# Fitting a helical minibinder to a methyltransferase domain

A phenylalanine juts from a helix in the middle of our site, with a histidine and an arginine nearby. It belongs to our target, a bacterial methylated-DNA-[protein]-cysteine S-methyltransferase DNA binding domain-containing protein.

Here is the target: MPYDPERHGPRRIVGPDFHARVYAVVVTVPAGQVTTYGDVAAHLGSRQVARHVGFALAALDPGQGTVPWHRVVNSRGQISPRRFDDAPSEQRRRLVDEGVAVAVDGQVERFDSIRHVF

And here is our starting binder, two helices joined by a loop: SKKKKEKKERRIIKKAALKGLYEFEGDLIEAIADYEKAIKNGEGGFTSEELAKLKKKLLKRVKRAIKRVKKLP

The predicted pose of the binder on its target:
Amino acid sequence: MPYDPERHGPRRIVGPDFHARVYAVVVTVPAGQVTTYGDVAAHLGSRQVARHVGFALAALDPGQGTVPWHRVVNSRGQISPRRFDDAPSEQRRRLVDEGVAVAVDGQVERFDSIRHVF
Amino acid sequence: SKKKKEKKERRIIKKAALKGLYEFEGDLIEAIADYEKAIKNGEGGFTSEELAKLKKKLLKRVKRAIKRVKKLP
Repeated sequence: MPYDPERHGPRRIVGPDFHARVYAVVVTVPAGQVTTYGDVAAHLGSRQVARHVGFALAALDPGQGTVPWHRVVNSRGQISPRRFDDAPSEQRRRLVDEGVAVAVDGQVERFDSIRHVF
Repeated sequence: SKKKKEKKERRIIKKAALKGLYEFEGDLIEAIADYEKAIKNGEGGFTSEELAKLKKKLLKRVKRAIKRVKKLP
């Protein structure tokens, strides 16, 4: 049975089309700002799929190096190693290179003031 | 001292990284389960083969990352 939003409700956000939409949203976040998994999910239609946003970012191949996955942090503004990179501080390194201060425990400083508005 | 501060900071970074990696592993497992359920119900955009490849790849990567971080000084 084909999906019909009037009969089945809002489209369930799964699969490669959703991943492509996540990447398209994240590429709009400028250097020096951050977003959250929940904010990206909300922008795409439902905050309930924040973990699927995390999955999509983890699934990035090395050739997709233009997607700034490092600018995506958790809801408390804390860095999370959700990439397949071998270095646990790679997200921190990239954020610091962009002028985003990150405390030793992983907290993005001034999170509310640099949190991207979509 | 600079060396003492750097050693303390490495321990804090390592602890935070391990916590984040375990949380990510749990979130990854739950997302995979949602995708598997969607495919079973005829709702998914992934084929079973595509999802199985991603599952294997990402679980292997997160487990490898956890193992590597545990070995850091």

Every structure and every verdict on binding comes from computation, with nothing measured. Each round makes substitutions in the best binder so far, which we call the template.

## Round 1: Ala31→Leu/Asp34→Ala/Leu54→His

This variant comes out behind in the prediction. Leu31 still touches the target's Phe55, but Ala34 cannot keep the hydrogen bond to target His52. His54 only grazes Phe55, so both polar contact and hydrophobic packing may be suffering.

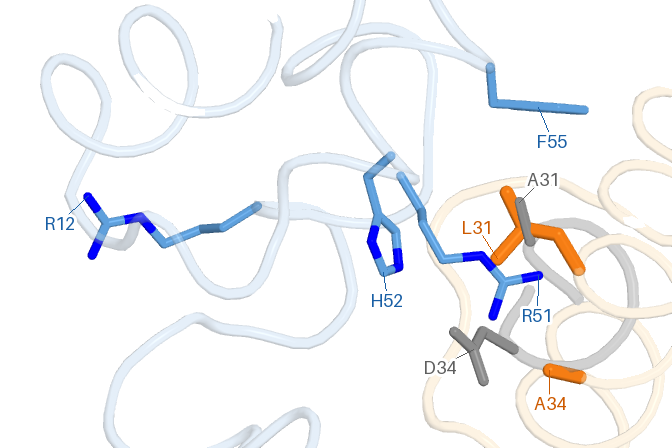
Ala31→Leu/Asp34→Ala near target His52 and Phe55, with old side chains gray, new ones orange and target residues blue. Only one of the repeated predictions is pictured each time, with dashes for its possible hydrogen bonds; some don't hold up in repeat predictions, and the text doesn't count them.

## Round 2: Ala17→Leu/Gly20→Met

We expect a weaker binder here. Met20 settles against the target's Pro81, while Leu17 loses alanine's faint contacts with target Pro81 and Pro88. These small changes don't explain the setback.

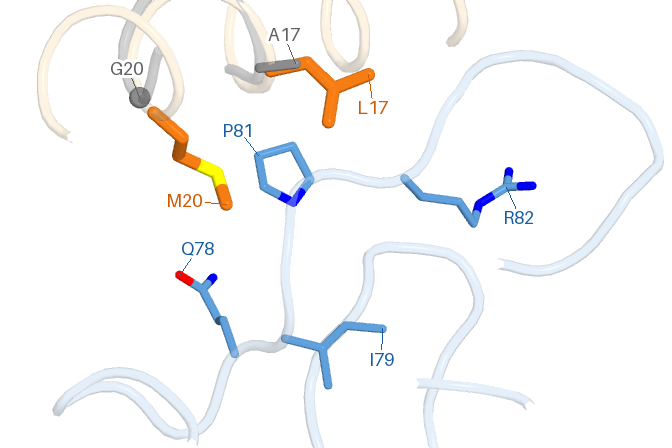
Ala17→Leu/Gly20→Met near target Pro81, with the old binder overlaid on the new pose.

## Round 3: Arg10→Lys/Gly45→Ser/Phe46→Ser

The prediction puts this far behind, with no reliable bound arrangement. In the template's loop, Phe46 rests against target Gly15, Pro16 and His19. Trading that ring for a small hydroxyl group is a plausible cause, though not an isolated one.

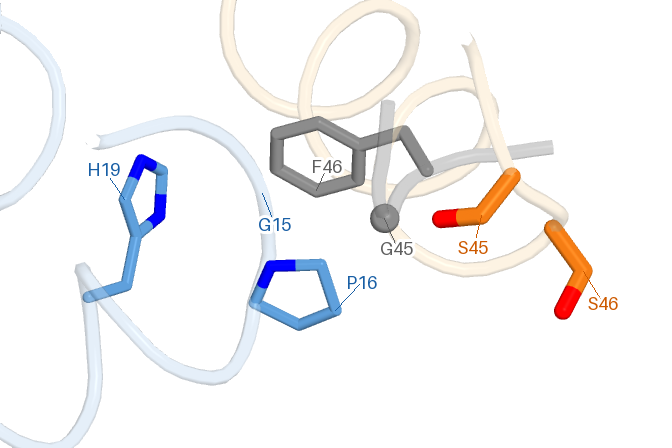
Gly45→Ser/Phe46→Ser overlaid on the earlier pose, near target Gly15, Pro16 and His19.

## Round 4: Asp34→Phe/Arg61→Lys

This pair is expected to give a weaker binder. Lys61 gains backbone hydrogen bonds and a salt bridge to target Asp85, but sits near the target's positively charged Arg83. Phe34 gives up the hydrogen bond to target His52. Apparently the costs outweigh the gains.

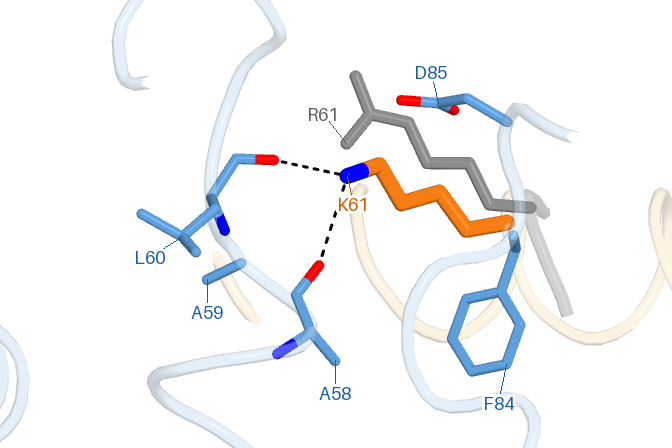
Arg61→Lys beside target Ala58, Leu60, Phe84 and Asp85.

## Round 5: Glu9→Asp/Asp34→Glu/Phe46→His

The design falls behind in the prediction. Both acidic replacements keep their contacts, but His46 merely brushes target His19. That suggests this patch prefers a more hydrophobic ring.

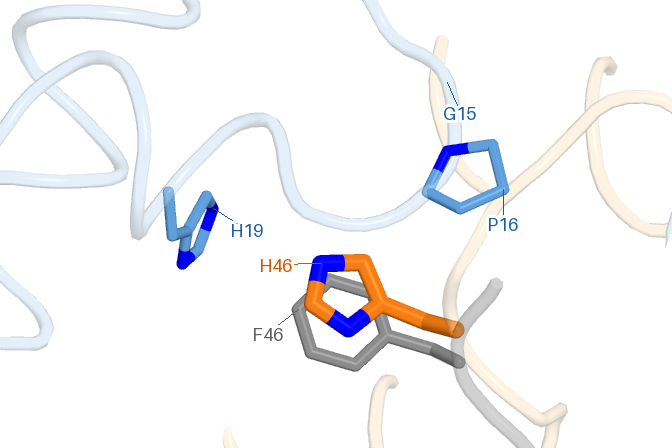
Phe46→His beside target Gly15, Pro16 and His19.

## Round 6: Tyr35→Phe/Gly45→Glu/Lys57→Pro

A much weaker binder is expected. Lacking the hydroxyl, Phe35 loses the hydrogen bond to target His19, and it also leaves target His52 and Phe55. Pro57 removes a salt bridge to target Asp61 and may distort the binder's second helix.

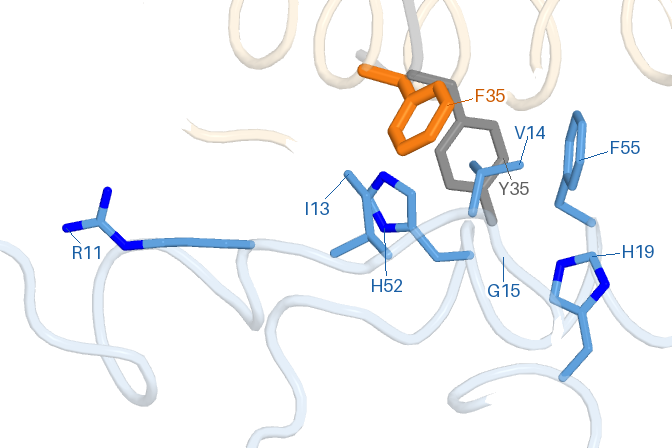
Tyr35→Phe among target Val14, His19, His52 and Phe55.

## Round 7: Glu23→Lys/Ala31→Met/Tyr35→Lys

This one lands far behind in the prediction and cannot be placed with confidence. The template's Ala31 and Tyr35 both touch target Phe55. Methionine may crowd that ring, and charged lysine is probably a poor substitute for an aromatic neighbor.

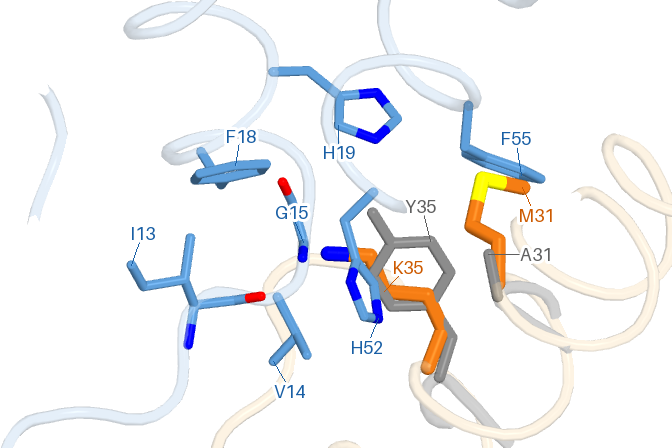
Ala31→Met/Tyr35→Lys overlaid on the earlier pose, near target His19, His52 and Phe55.

## Round 8: Ala16→Val/Asp34→Glu/Lys55→Gln

These substitutions come out ahead in the prediction and enter the template. Val16 meets target Asp105, and the binder's Gln55 reaches the target's Phe55, where lysine had no lasting contact. Glu34 leaves target His52. As the pose shifts, binder Phe24 and Asp27 also close on Phe55, so better coverage of that ring may explain the gain.

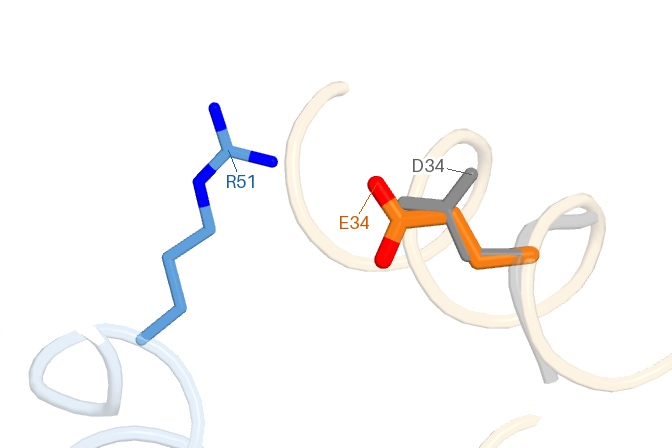
Asp34→Glu near target Arg51, with the old binder overlaid on the new pose.

## Round 9: Arg11→Lys/Val16→Ala/Gln55→Lys

Against our new template, this is expected to be a weaker binder. The two reversions erase their contacts with target Asp105 and Phe55, while binder position 11 stays off the interface. That points to Val16, Gln55 or both as useful.

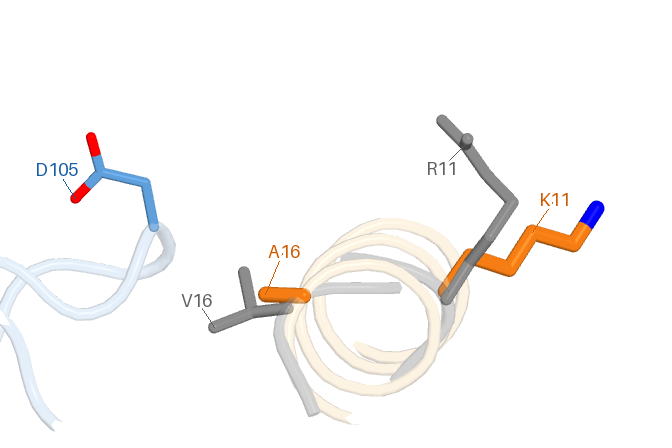
Arg11→Lys/Val16→Ala, shown with target Asp105.

## Round 10: Ala17→Ser/Leu21→Gln/Arg68→Lys

The variant trails far behind in the prediction, its placement uncertain. In the template, Ala17 touches target Pro88, Leu21 lies against target Pro81 and Phe84, and Arg68 bonds to Phe84's backbone. Polar serine and glutamine probably suit these nonpolar rings badly.

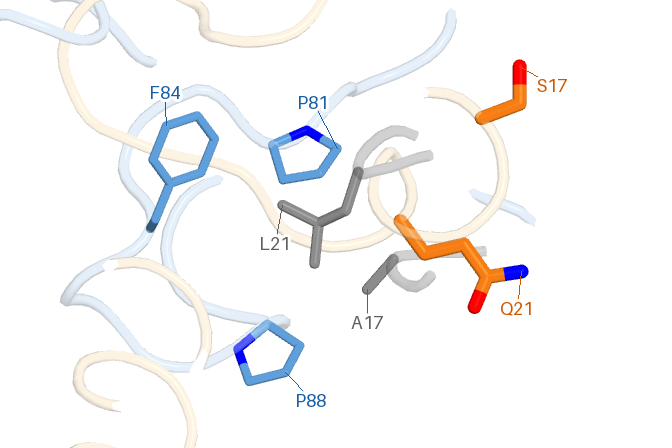
Ala17→Ser/Leu21→Gln overlaid on the earlier pose, near target Pro81, Phe84 and Pro88.

## Round 11: Leu28→Gln/Glu30→Ile

We expect a far weaker binder, and no dependable complex emerges. The template's Leu28 contacts target Phe55, and its Glu30 pairs with target Arg51. Putting an amide by the ring and a hydrocarbon by the charge likely spoils both matches.

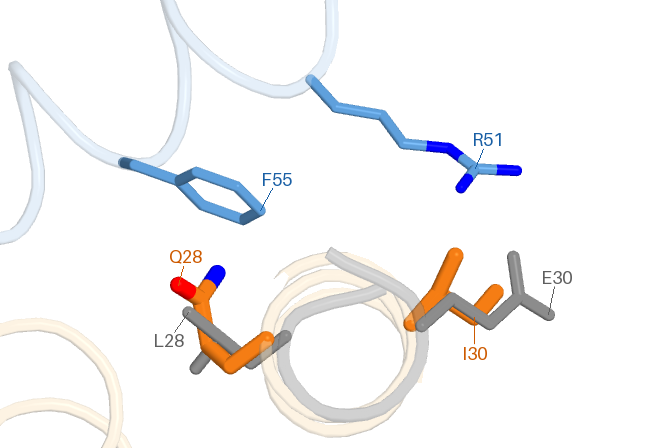
Leu28→Gln/Glu30→Ile overlaid on the earlier pose, near target Arg51 and Phe55.

## Round 12: Ala17→Arg/Leu72→Glu

The prediction places this pair behind. Arg17 keeps contact with target Pro88, but Glu72 loses it, as does binder Val69. The proline seems to benefit from hydrophobic cover.

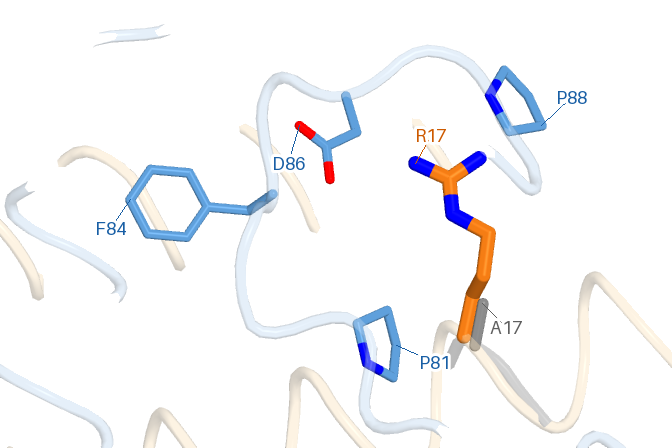
Ala17→Arg near target Pro81, Phe84 and Pro88.

## Round 13: Lys37→Glu/Gly44→Glu

This is expected to be a stronger binder, and it becomes the template. Glu37 only skims target Pro2, and Glu44 has no stable partner. Elsewhere, binder Glu34 gains a hydrogen bond to target His8, and binder Phe46 reaches target Tyr3. The benefit may be indirect, or reflect attraction to an arginine-rich surface.

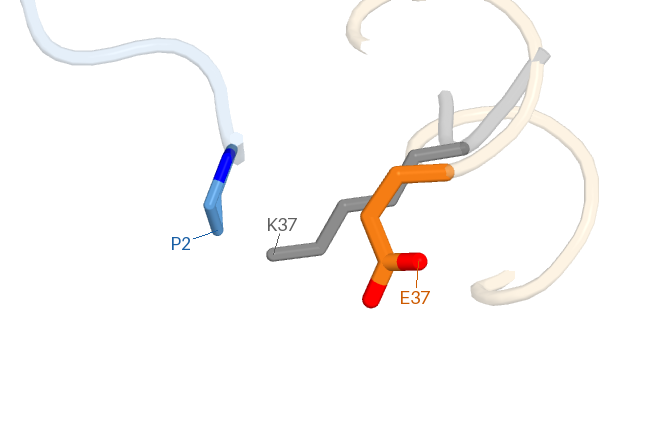
Lys37→Glu near target Pro2.

## Round 14: Gly45→Pro/Leu54→Ile

The pair comes out ahead in the prediction, so we carry both forward. Pro45 makes a backbone hydrogen bond with target Arg12, while Ile54 keeps target His19 and lets go of target Ala59. Proline may steady the loop, though we cannot separate the two effects.

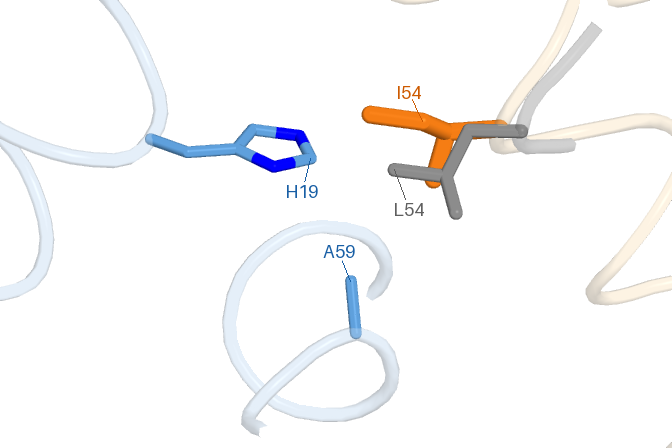
Leu54→Ile near target His19 and Ala59.

## Round 15: Leu21→Gln/Leu58→Asp

A much weaker binder is expected, with no convincing docked position. The template's Leu58 nestles against target Phe55, Ala58 and Ala59, where burying a carboxylate is probably costly. Gln21 again replaces the hydrophobic partner of target Pro81 and Phe84.

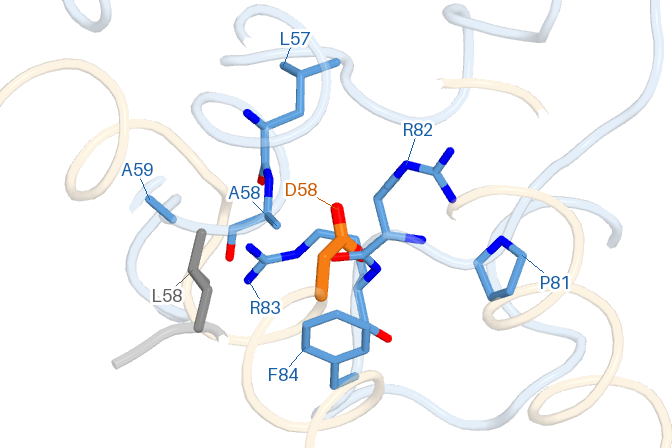
Leu58→Asp overlaid on the earlier pose, near target Ala58 and Ala59.

## Round 16: Phe24→Val/Gln55→Ser

This variant comes out far behind in the prediction, its pose unresolved. The template's Phe24 spans target Gly54, Phe55, Ala58, Arg82 and Phe84, while its Gln55 touches Phe55 and hydrogen-bonds to target His52. The shorter replacements probably cannot reach as far.

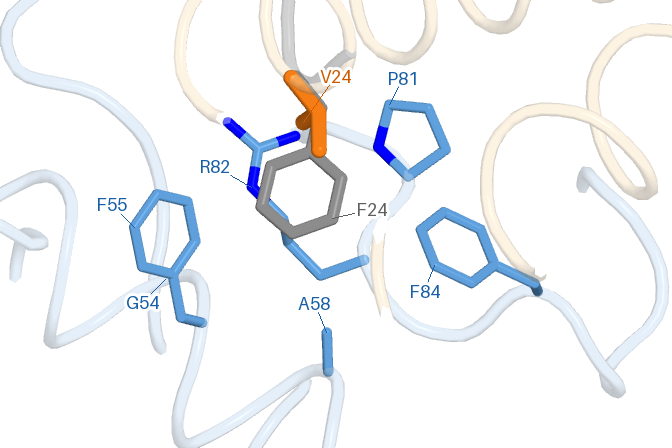
Phe24→Val overlaid on the earlier pose, near target Phe55, Ala58 and Phe84.

## What this target wants

Our best design is the template from round 14, carrying Ala16→Val/Asp34→Glu/Lys37→Glu/Gly44→Glu/Gly45→Pro/Leu54→Ile/Lys55→Gln. Its interface is confidently modelled, and it is expected to be a far stronger binder than the start.

Here is its sequence: SKKKKEKKERRIIKKVALKGLYEFEGDLIEAIAEYEEAIKNGEEPFTSEELAKIQKKLLKRVKRAIKRVKKLP

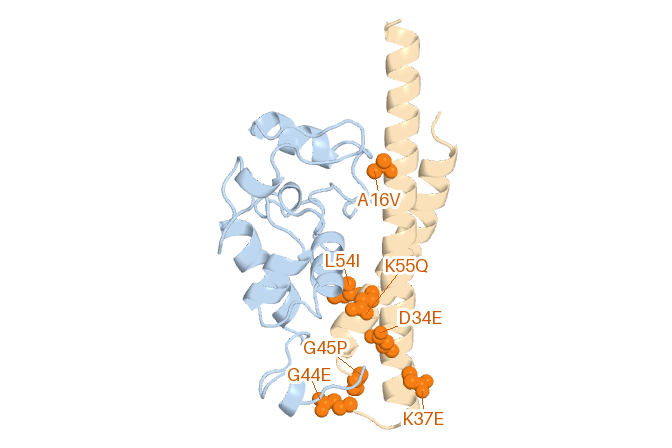
The final complex, with the target pale blue, the binder pale orange and substituted side chains as orange spheres.

The predictions favor hydrophobic cover for the target's Phe55 and Phe84. On the binder, that means a large aromatic at 24, leucines at 21, 28 and 58, and a small residue at 31. Neutral Gln55 adds a hydrogen bond at the edge, and Val16 extends the packing to target Asp105.

In the binder's loop, they favor Pro45 and a hydrophobic ring at 46. Around the rim they favor acids: in the final model, binder Glu30 and Glu34 pair with target Arg51, and binder Glu44 with target Arg12.

Because substitutions always come in groups, each preference is an inference. Still, the predictions argue against making the core leucines polar, shrinking either binder phenylalanine or putting proline inside a helix.